# Minibinder substitutions against a DUF7768 domain-containing protein from Bacillota

Target sequence: MLITNAKYLKKIVKENSRIYVCSPLSAHTKGGIQLNMLSARDKCNYLNGMFKDTNVKVWASHSYLPMFLDDNVLSERELAIKFGMELLSISDILYVFGDKISSGMKNEIMYAISNNIPIVYESNVKHKLFKFLKEE

Starting binder: SRRERHRRKADRLVEALEDSAAAARRRLERNGDEELLAELDRQLEIARSIIREWIEDFLAEADDDD

Structure prediction before any mutation:
């Protein structure tokens, strides 16, 4: 099982790798949720730029769907989670960033570990990621 | 077969995307959010295009190892 810093991303990405972006969505305010969605979209843009001459694909499911679904409505939250897990199941890399490890992120991280999907993390989330992994 | 298993995963992914889209549409229609319905349609076409490419690469992998 590979868990490594994002500075090594280019060493593990292949020509056609599929990168699933894992970052927080939920926040105490609508403004906080919107910032989380924008941050995920910005990260996708950054990664797409980094691999622009390749067939690498990048997706953050919550960067598009949350604007149309209410995460506080159980049935809508369950649909979003199912979509994310189906997409992650055919992804090559879980890319982790953010200021926290949310419950949704914990599920994605545990899925990646269970299915031997490499985890790549940004330095800012390292402490919280490894704290979560130690507790598991 | 491996090809059949990959196709089933691809079908489930498409179904999950469309189920989420249908729920979003029902919410926006209930609320009368005509502007957001138009935006939903635009964003779904982008998402479908991206997901189709992911699936094509994934299905091609099934052919490589048989």

All structures and binding outcomes here are computational predictions, not laboratory measurements.

## 1. R27W and W54E

In the starting binder, R27 on helix 1 forms salt bridges with target D70 and E76. W54 on helix 2 lies against target R18, I19, K57, V58, W59, L87, I90 and S91. The candidate is far less likely to bind, by the model, and the starting design remains the current lead. No reliable bound arrangement emerges. Losing the salt bridges or putting a charge in a largely nonpolar pocket could each explain this.

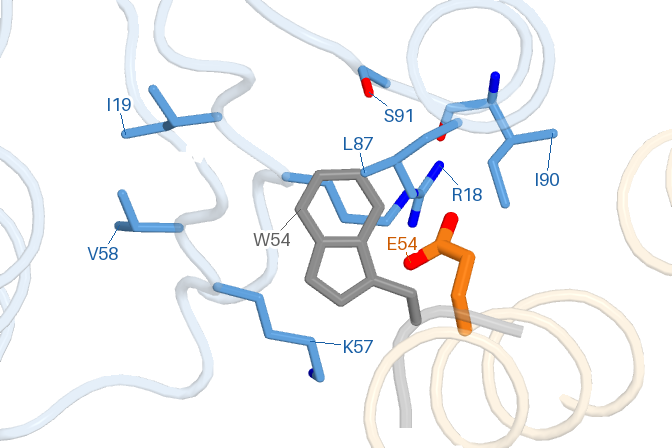
W54E overlaid on the earlier pose near target R18, I19, L87 and I90, with the old side chain gray, the new one orange and target residues blue. Here and below, any dashes link polar atoms that lie close in one sampled model; the text goes by what most predictions agree on, which may be fewer bonds.

## 2. D33E and I50F

Binder D33 sits in a loop with no lasting target contact, while I50 on helix 2 touches target W59. This candidate outperforms in silico and becomes the current lead. E33 stays free, but F50 reaches target K57, V58 and W59. The ring's broader coverage of this strand may help, though neither substitution is tested alone.

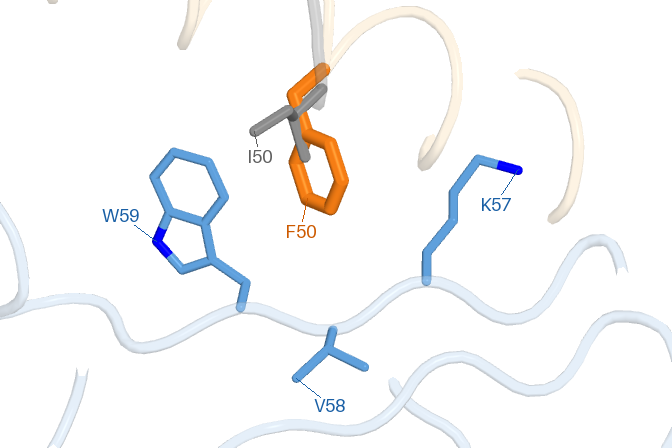
I50F beside target K57, V58 and W59.

## 3. F50K and F58Y

Binder F50 covers target K57 through W59, and F58 on helix 2 rests on target I90. Predicted affinity is essentially unchanged, so neither substitution is kept. K50 touches only W59, and Y58 retains I90. Lysine's long hydrocarbon stem may stand in for some of the ring's packing.

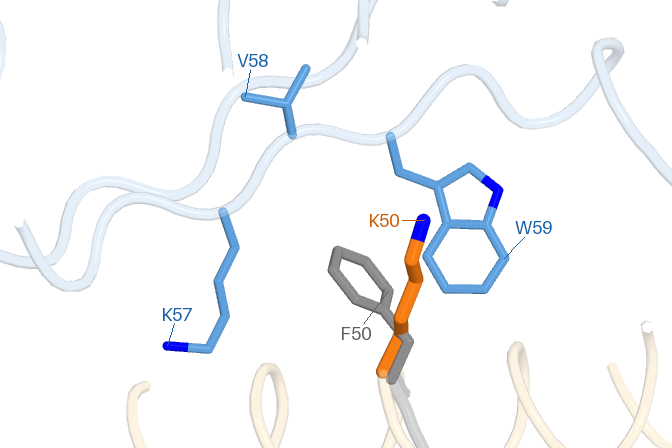
F50K with target K57, V58 and W59.

## 4. S20Y and E29R

On helix 1 of the current lead, S20 touches target L65 and E29 has no regular partner. The pair is expected to reduce affinity and is dropped. R29 stays free, while Y20 hydrogen-bonds to the target's L65 backbone and contacts L65, F68, L69, A80 and F83. However, binder R12, L13 and A24 each lose a contact, suggesting that the bulky ring displaces its own helix.

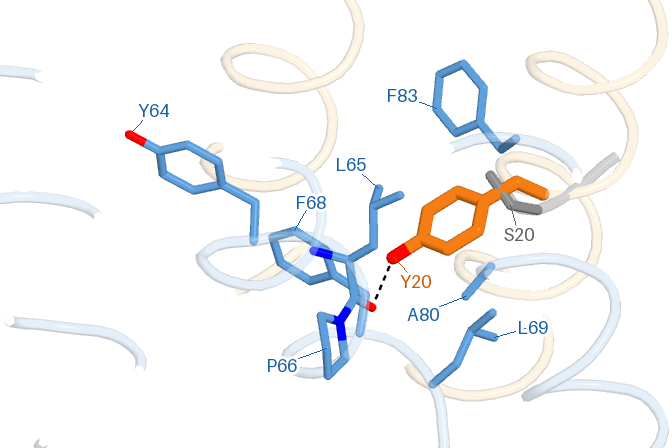
S20Y among target L65, F68, L69, A80 and F83.

## 5. L13Q and L40A

Binder L13 on helix 1 nestles among target F83, E86, L87 and I90, and L40 on helix 2 meets target F68. The candidate underperforms badly in silico and is discarded. The model cannot place it with confidence. Making one leucine polar and shortening the other probably weakens two separate hydrophobic contacts.

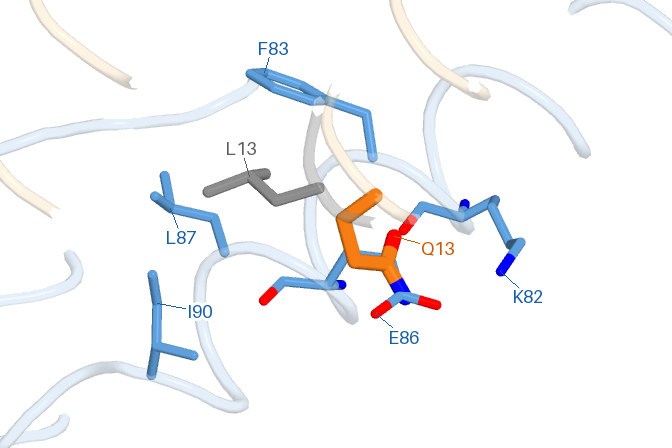
L13Q overlaid on the earlier pose near target F83, E86, L87 and I90.

## 6. R30N and F58M

Binder R30 on helix 1 grazes target E76, and F58 lies on target I90. By the model, binding becomes much less likely, and the current lead stands. N30 has no stable contact. M58 still reaches I90, but binder W54 loses a hydrogen bond to that residue's backbone. Flexible methionine may support this region less well than a rigid ring.

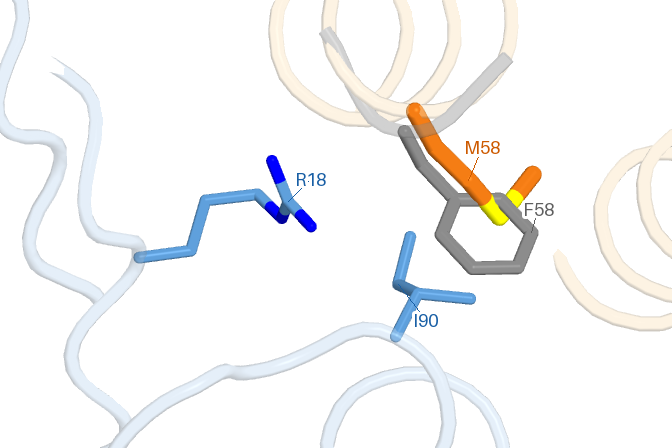
F58M near target R18 and I90.

## 7. Q43S and F58Y

On binder helix 2, Q43 contacts target F68 and F58 contacts target I90. The candidate performs on a par with the current lead in silico and is not adopted. S43 touches target Y64 and F68, while Y58 touches R18 and I90. Position 43 apparently needs little bulk, and tyrosine preserves the ring at 58.

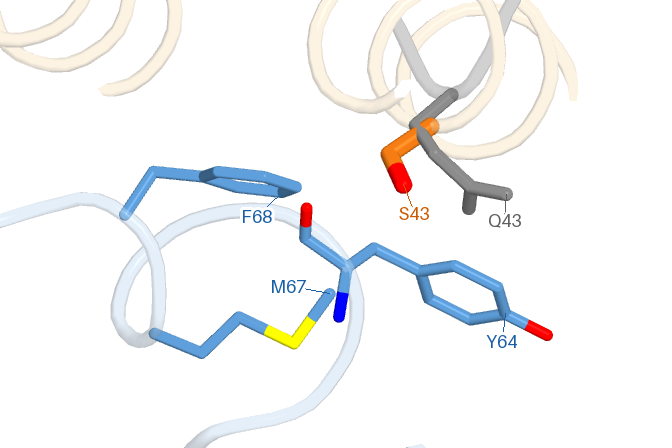
Q43S beside target Y64, M67 and F68.

## 8. D57Q and F58S

Binder D57 on helix 2 hydrogen-bonds to target N55 and pairs with the charge of K57, while F58 covers target I90. A large drop in affinity is expected, so both substitutions are left behind. Q57 hydrogen-bonds to target R18 instead, and S58 makes no consistent contact. The lost salt bridge and lost nonpolar cover may both matter.

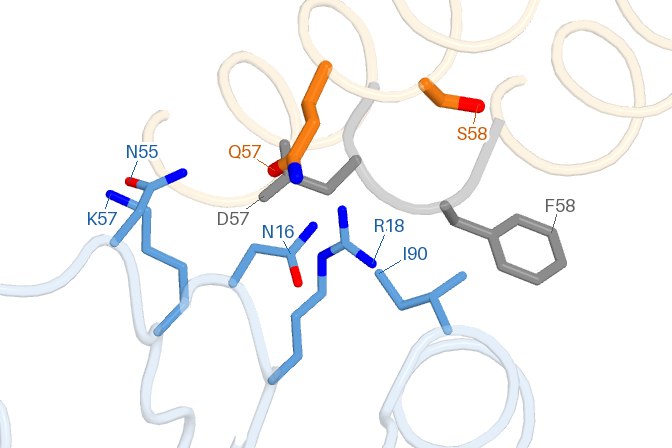
D57Q and F58S with target R18, N55, K57 and I90.

## 9. S20L and Q43S

Binder S20 touches target L65, and Q43 touches target F68. The model finds this candidate more likely to bind, making it the current lead. S43 retains F68, while L20 fits among target L65, L69, L79, A80 and F83. Since Q43S was part of a neutral pair in candidate 7, leucine is the likelier contributor, apparently filling this hydrophobic pocket without tyrosine's bulk.

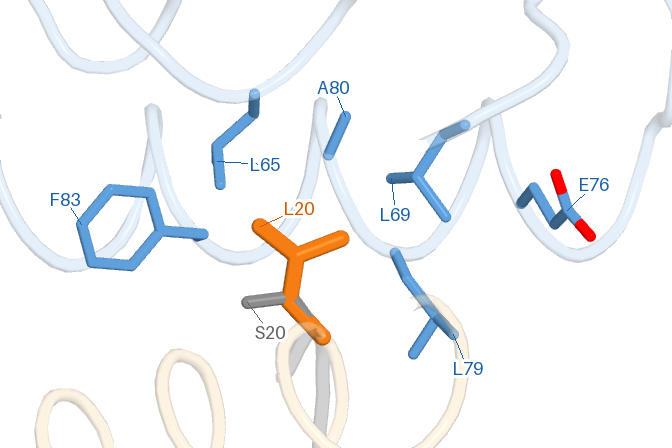
S20L among target L65, L69, L79, A80 and F83.

## 10. R30N and E39A

Binder R30 brushes target E76, and E39 on helix 2 leans on target F68. Expected affinity hardly moves, and the current lead is retained. N30 loses its contact, while A39 still reaches F68, so neither charge seems essential. This tolerance of R30N also points toward F58M as the cause of the drop in candidate 6.

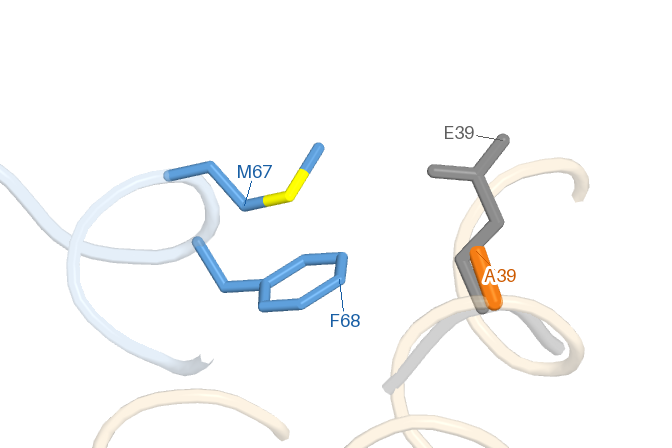
E39A next to target M67 and F68.

## 11. L20A and F58N

Binder L20 fills the pocket between target L65 and F83, while F58 touches target R18 and I90. In silico, this candidate underperforms by a wide margin and is set aside. A20 reaches only L65, N58 has no steady partner, and binder L13 and I51 both lose target F83. Reduced hydrophobic packing at both sites is the likely cause.

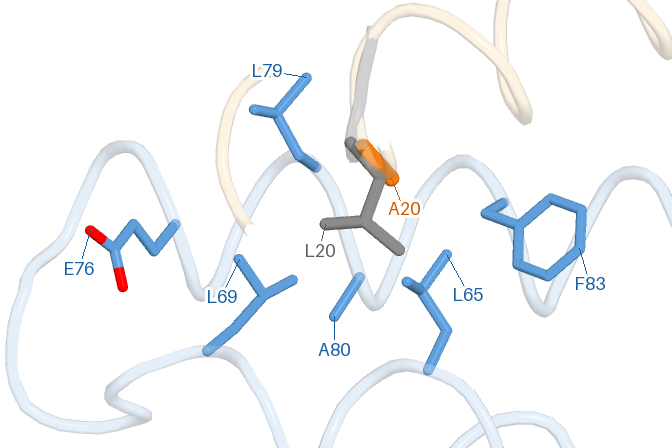
L20A with target L65, L69, L79, A80 and F83.

## 12. A21G and F50K

Binder A21 on helix 1 has no persistent target contact, and F50 spans target K57, V58 and W59. Together the substitutions are expected to enhance affinity, and both enter the current lead. G21 remains out of contact, K50 touches only W59, and a few contacts elsewhere disappear. The contacts do not explain the gain, and F50K with a different partner made no difference in candidate 3.

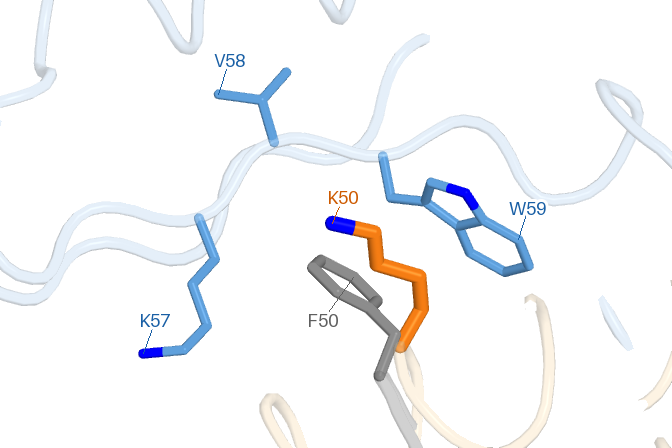
F50K beside target K57, V58 and W59.

## 13. K50P and E53S

On binder helix 2, K50 rests on target W59 and E53 on target K57. The model rates binding as far less likely, so the current lead stays. P50 still touches W59, and S53 touches and hydrogen-bonds to K57. With those contacts preserved, proline is the natural suspect, because it cannot donate the backbone hydrogen bond a helix needs.

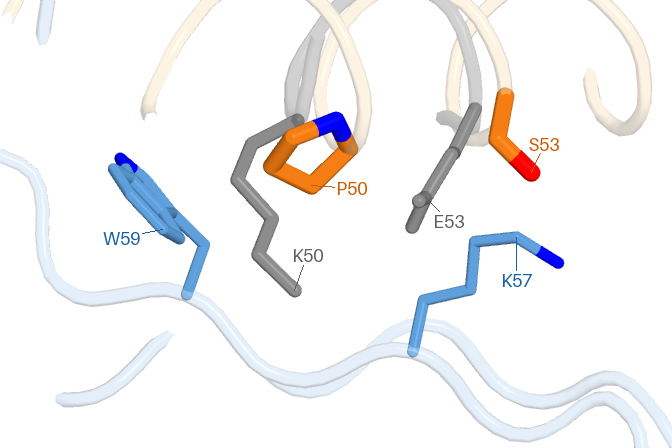
K50P and E53S near target K57 and W59.

## 14. W54N and F58L

Binder W54 wedges between the target's strands and helix residues L87 and I90, hydrogen-bonding to S91, while F58 also covers I90. The pair is expected to reduce affinity sharply and is not kept. L58 retains I90, but N54 only skims target R18, K57 and I90. Asparagine probably leaves the pocket largely empty, and losing the ring at 58 may add to the cost.

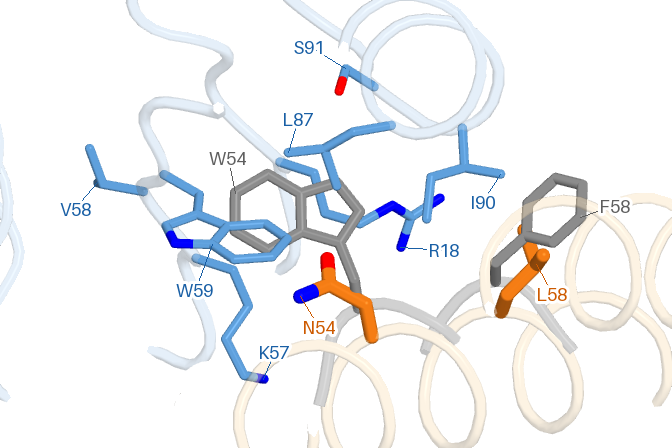
W54N and F58L with target R18, K57, W59, L87, I90 and S91.

## 15. D19G and E61Q

Binder D19 on helix 1 makes marginal contact with target L79. E61 on helix 2 forms a salt bridge with target R18 but lies near negatively charged D92. The candidate is about as likely to bind, by the model, and the current lead holds. G19 still grazes L79, and Q61 hydrogen-bonds to R18. Removing the charge may give up attraction and repulsion in similar measure.

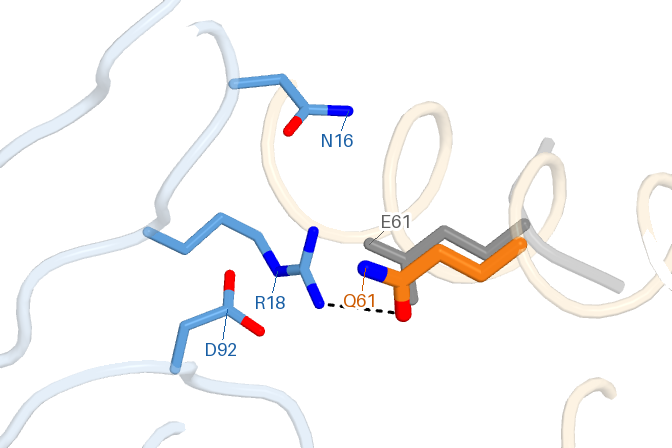
E61Q near target R18 and D92.

## 16. I51V and F58Y

On binder helix 2, I51 meets target F83 and F58 meets target I90. The in silico result is level with the current lead, so neither is carried forward. V51 and Y58 keep the same partners, as might be expected of conservative substitutions.

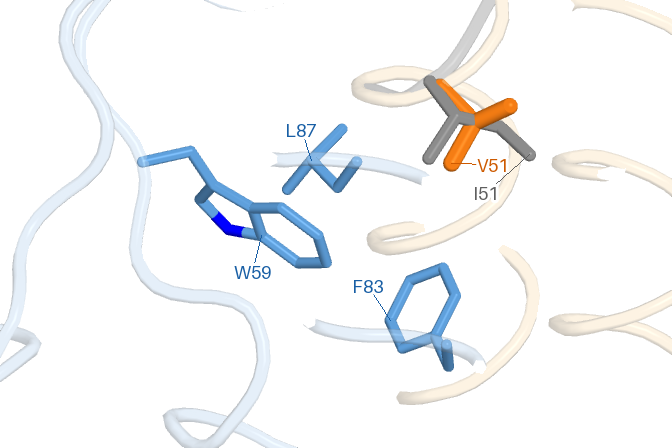
I51V among target W59, F83 and L87.

## 17. L13M and R27H

Binder L13 contacts target F83, E86, L87 and I90. R27 lies against target L69 and forms salt bridges with D70 and E76. This candidate strongly underperforms in silico and is dropped. M13 loses F83, while H27 touches target F68, L69, D70 and E76 without either salt bridge. Histidine is shorter and mostly uncharged, so weaker charge pairing may compound a poorer fit at 13.

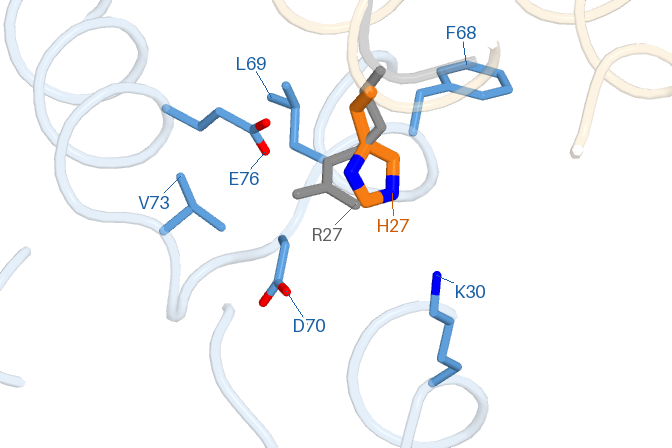
R27H near target F68, L69, D70 and E76.

## The final design and what the target favors

Candidate 12 is the best overall, differing from the start by S20L, A21G, D33E, Q43S and I50K. By the model, it is far more likely to bind than the starting design, and its interface is predicted with confidence.

Final binder: SRRERHRRKADRLVEALEDLGAAARRRLERNGEEELLAELDRSLEIARSKIREWIEDFLAEADDDD

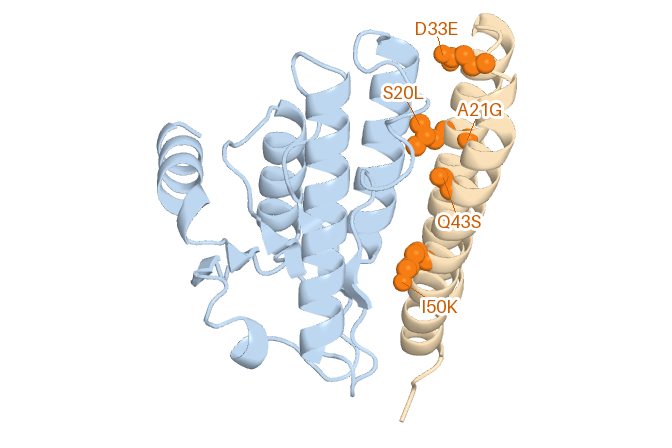
The final complex, with the target pale blue, the binder pale orange and side chains that differ from the start as orange spheres.

The predictions favor a hydrophobic core edged by charge pairs, although paired substitutions leave individual contributions uncertain. On binder helix 1, they favor leucine at 13 against target F83, L87 and I90, and leucine at 20 in the pocket around L65 and F83. Arginine at 27 complements target D70 and E76.

On binder helix 2, they favor tryptophan at 54 between the target's strands and helix, and phenylalanine or tyrosine at 58 over I90. Binder L40 against target F68 and D57 against target K57 also appear worth keeping. Binder positions 39, 43 and 61 are more forgiving, 51 accepts valine, and 50 accepts phenylalanine or lysine against target W59.

The predictions argue against small or polar replacements at the hydrophobic anchors, methionine at 13, tyrosine at 20, nonaromatic residues at 58, loss of the charge at 27, and proline in the middle of helix 2.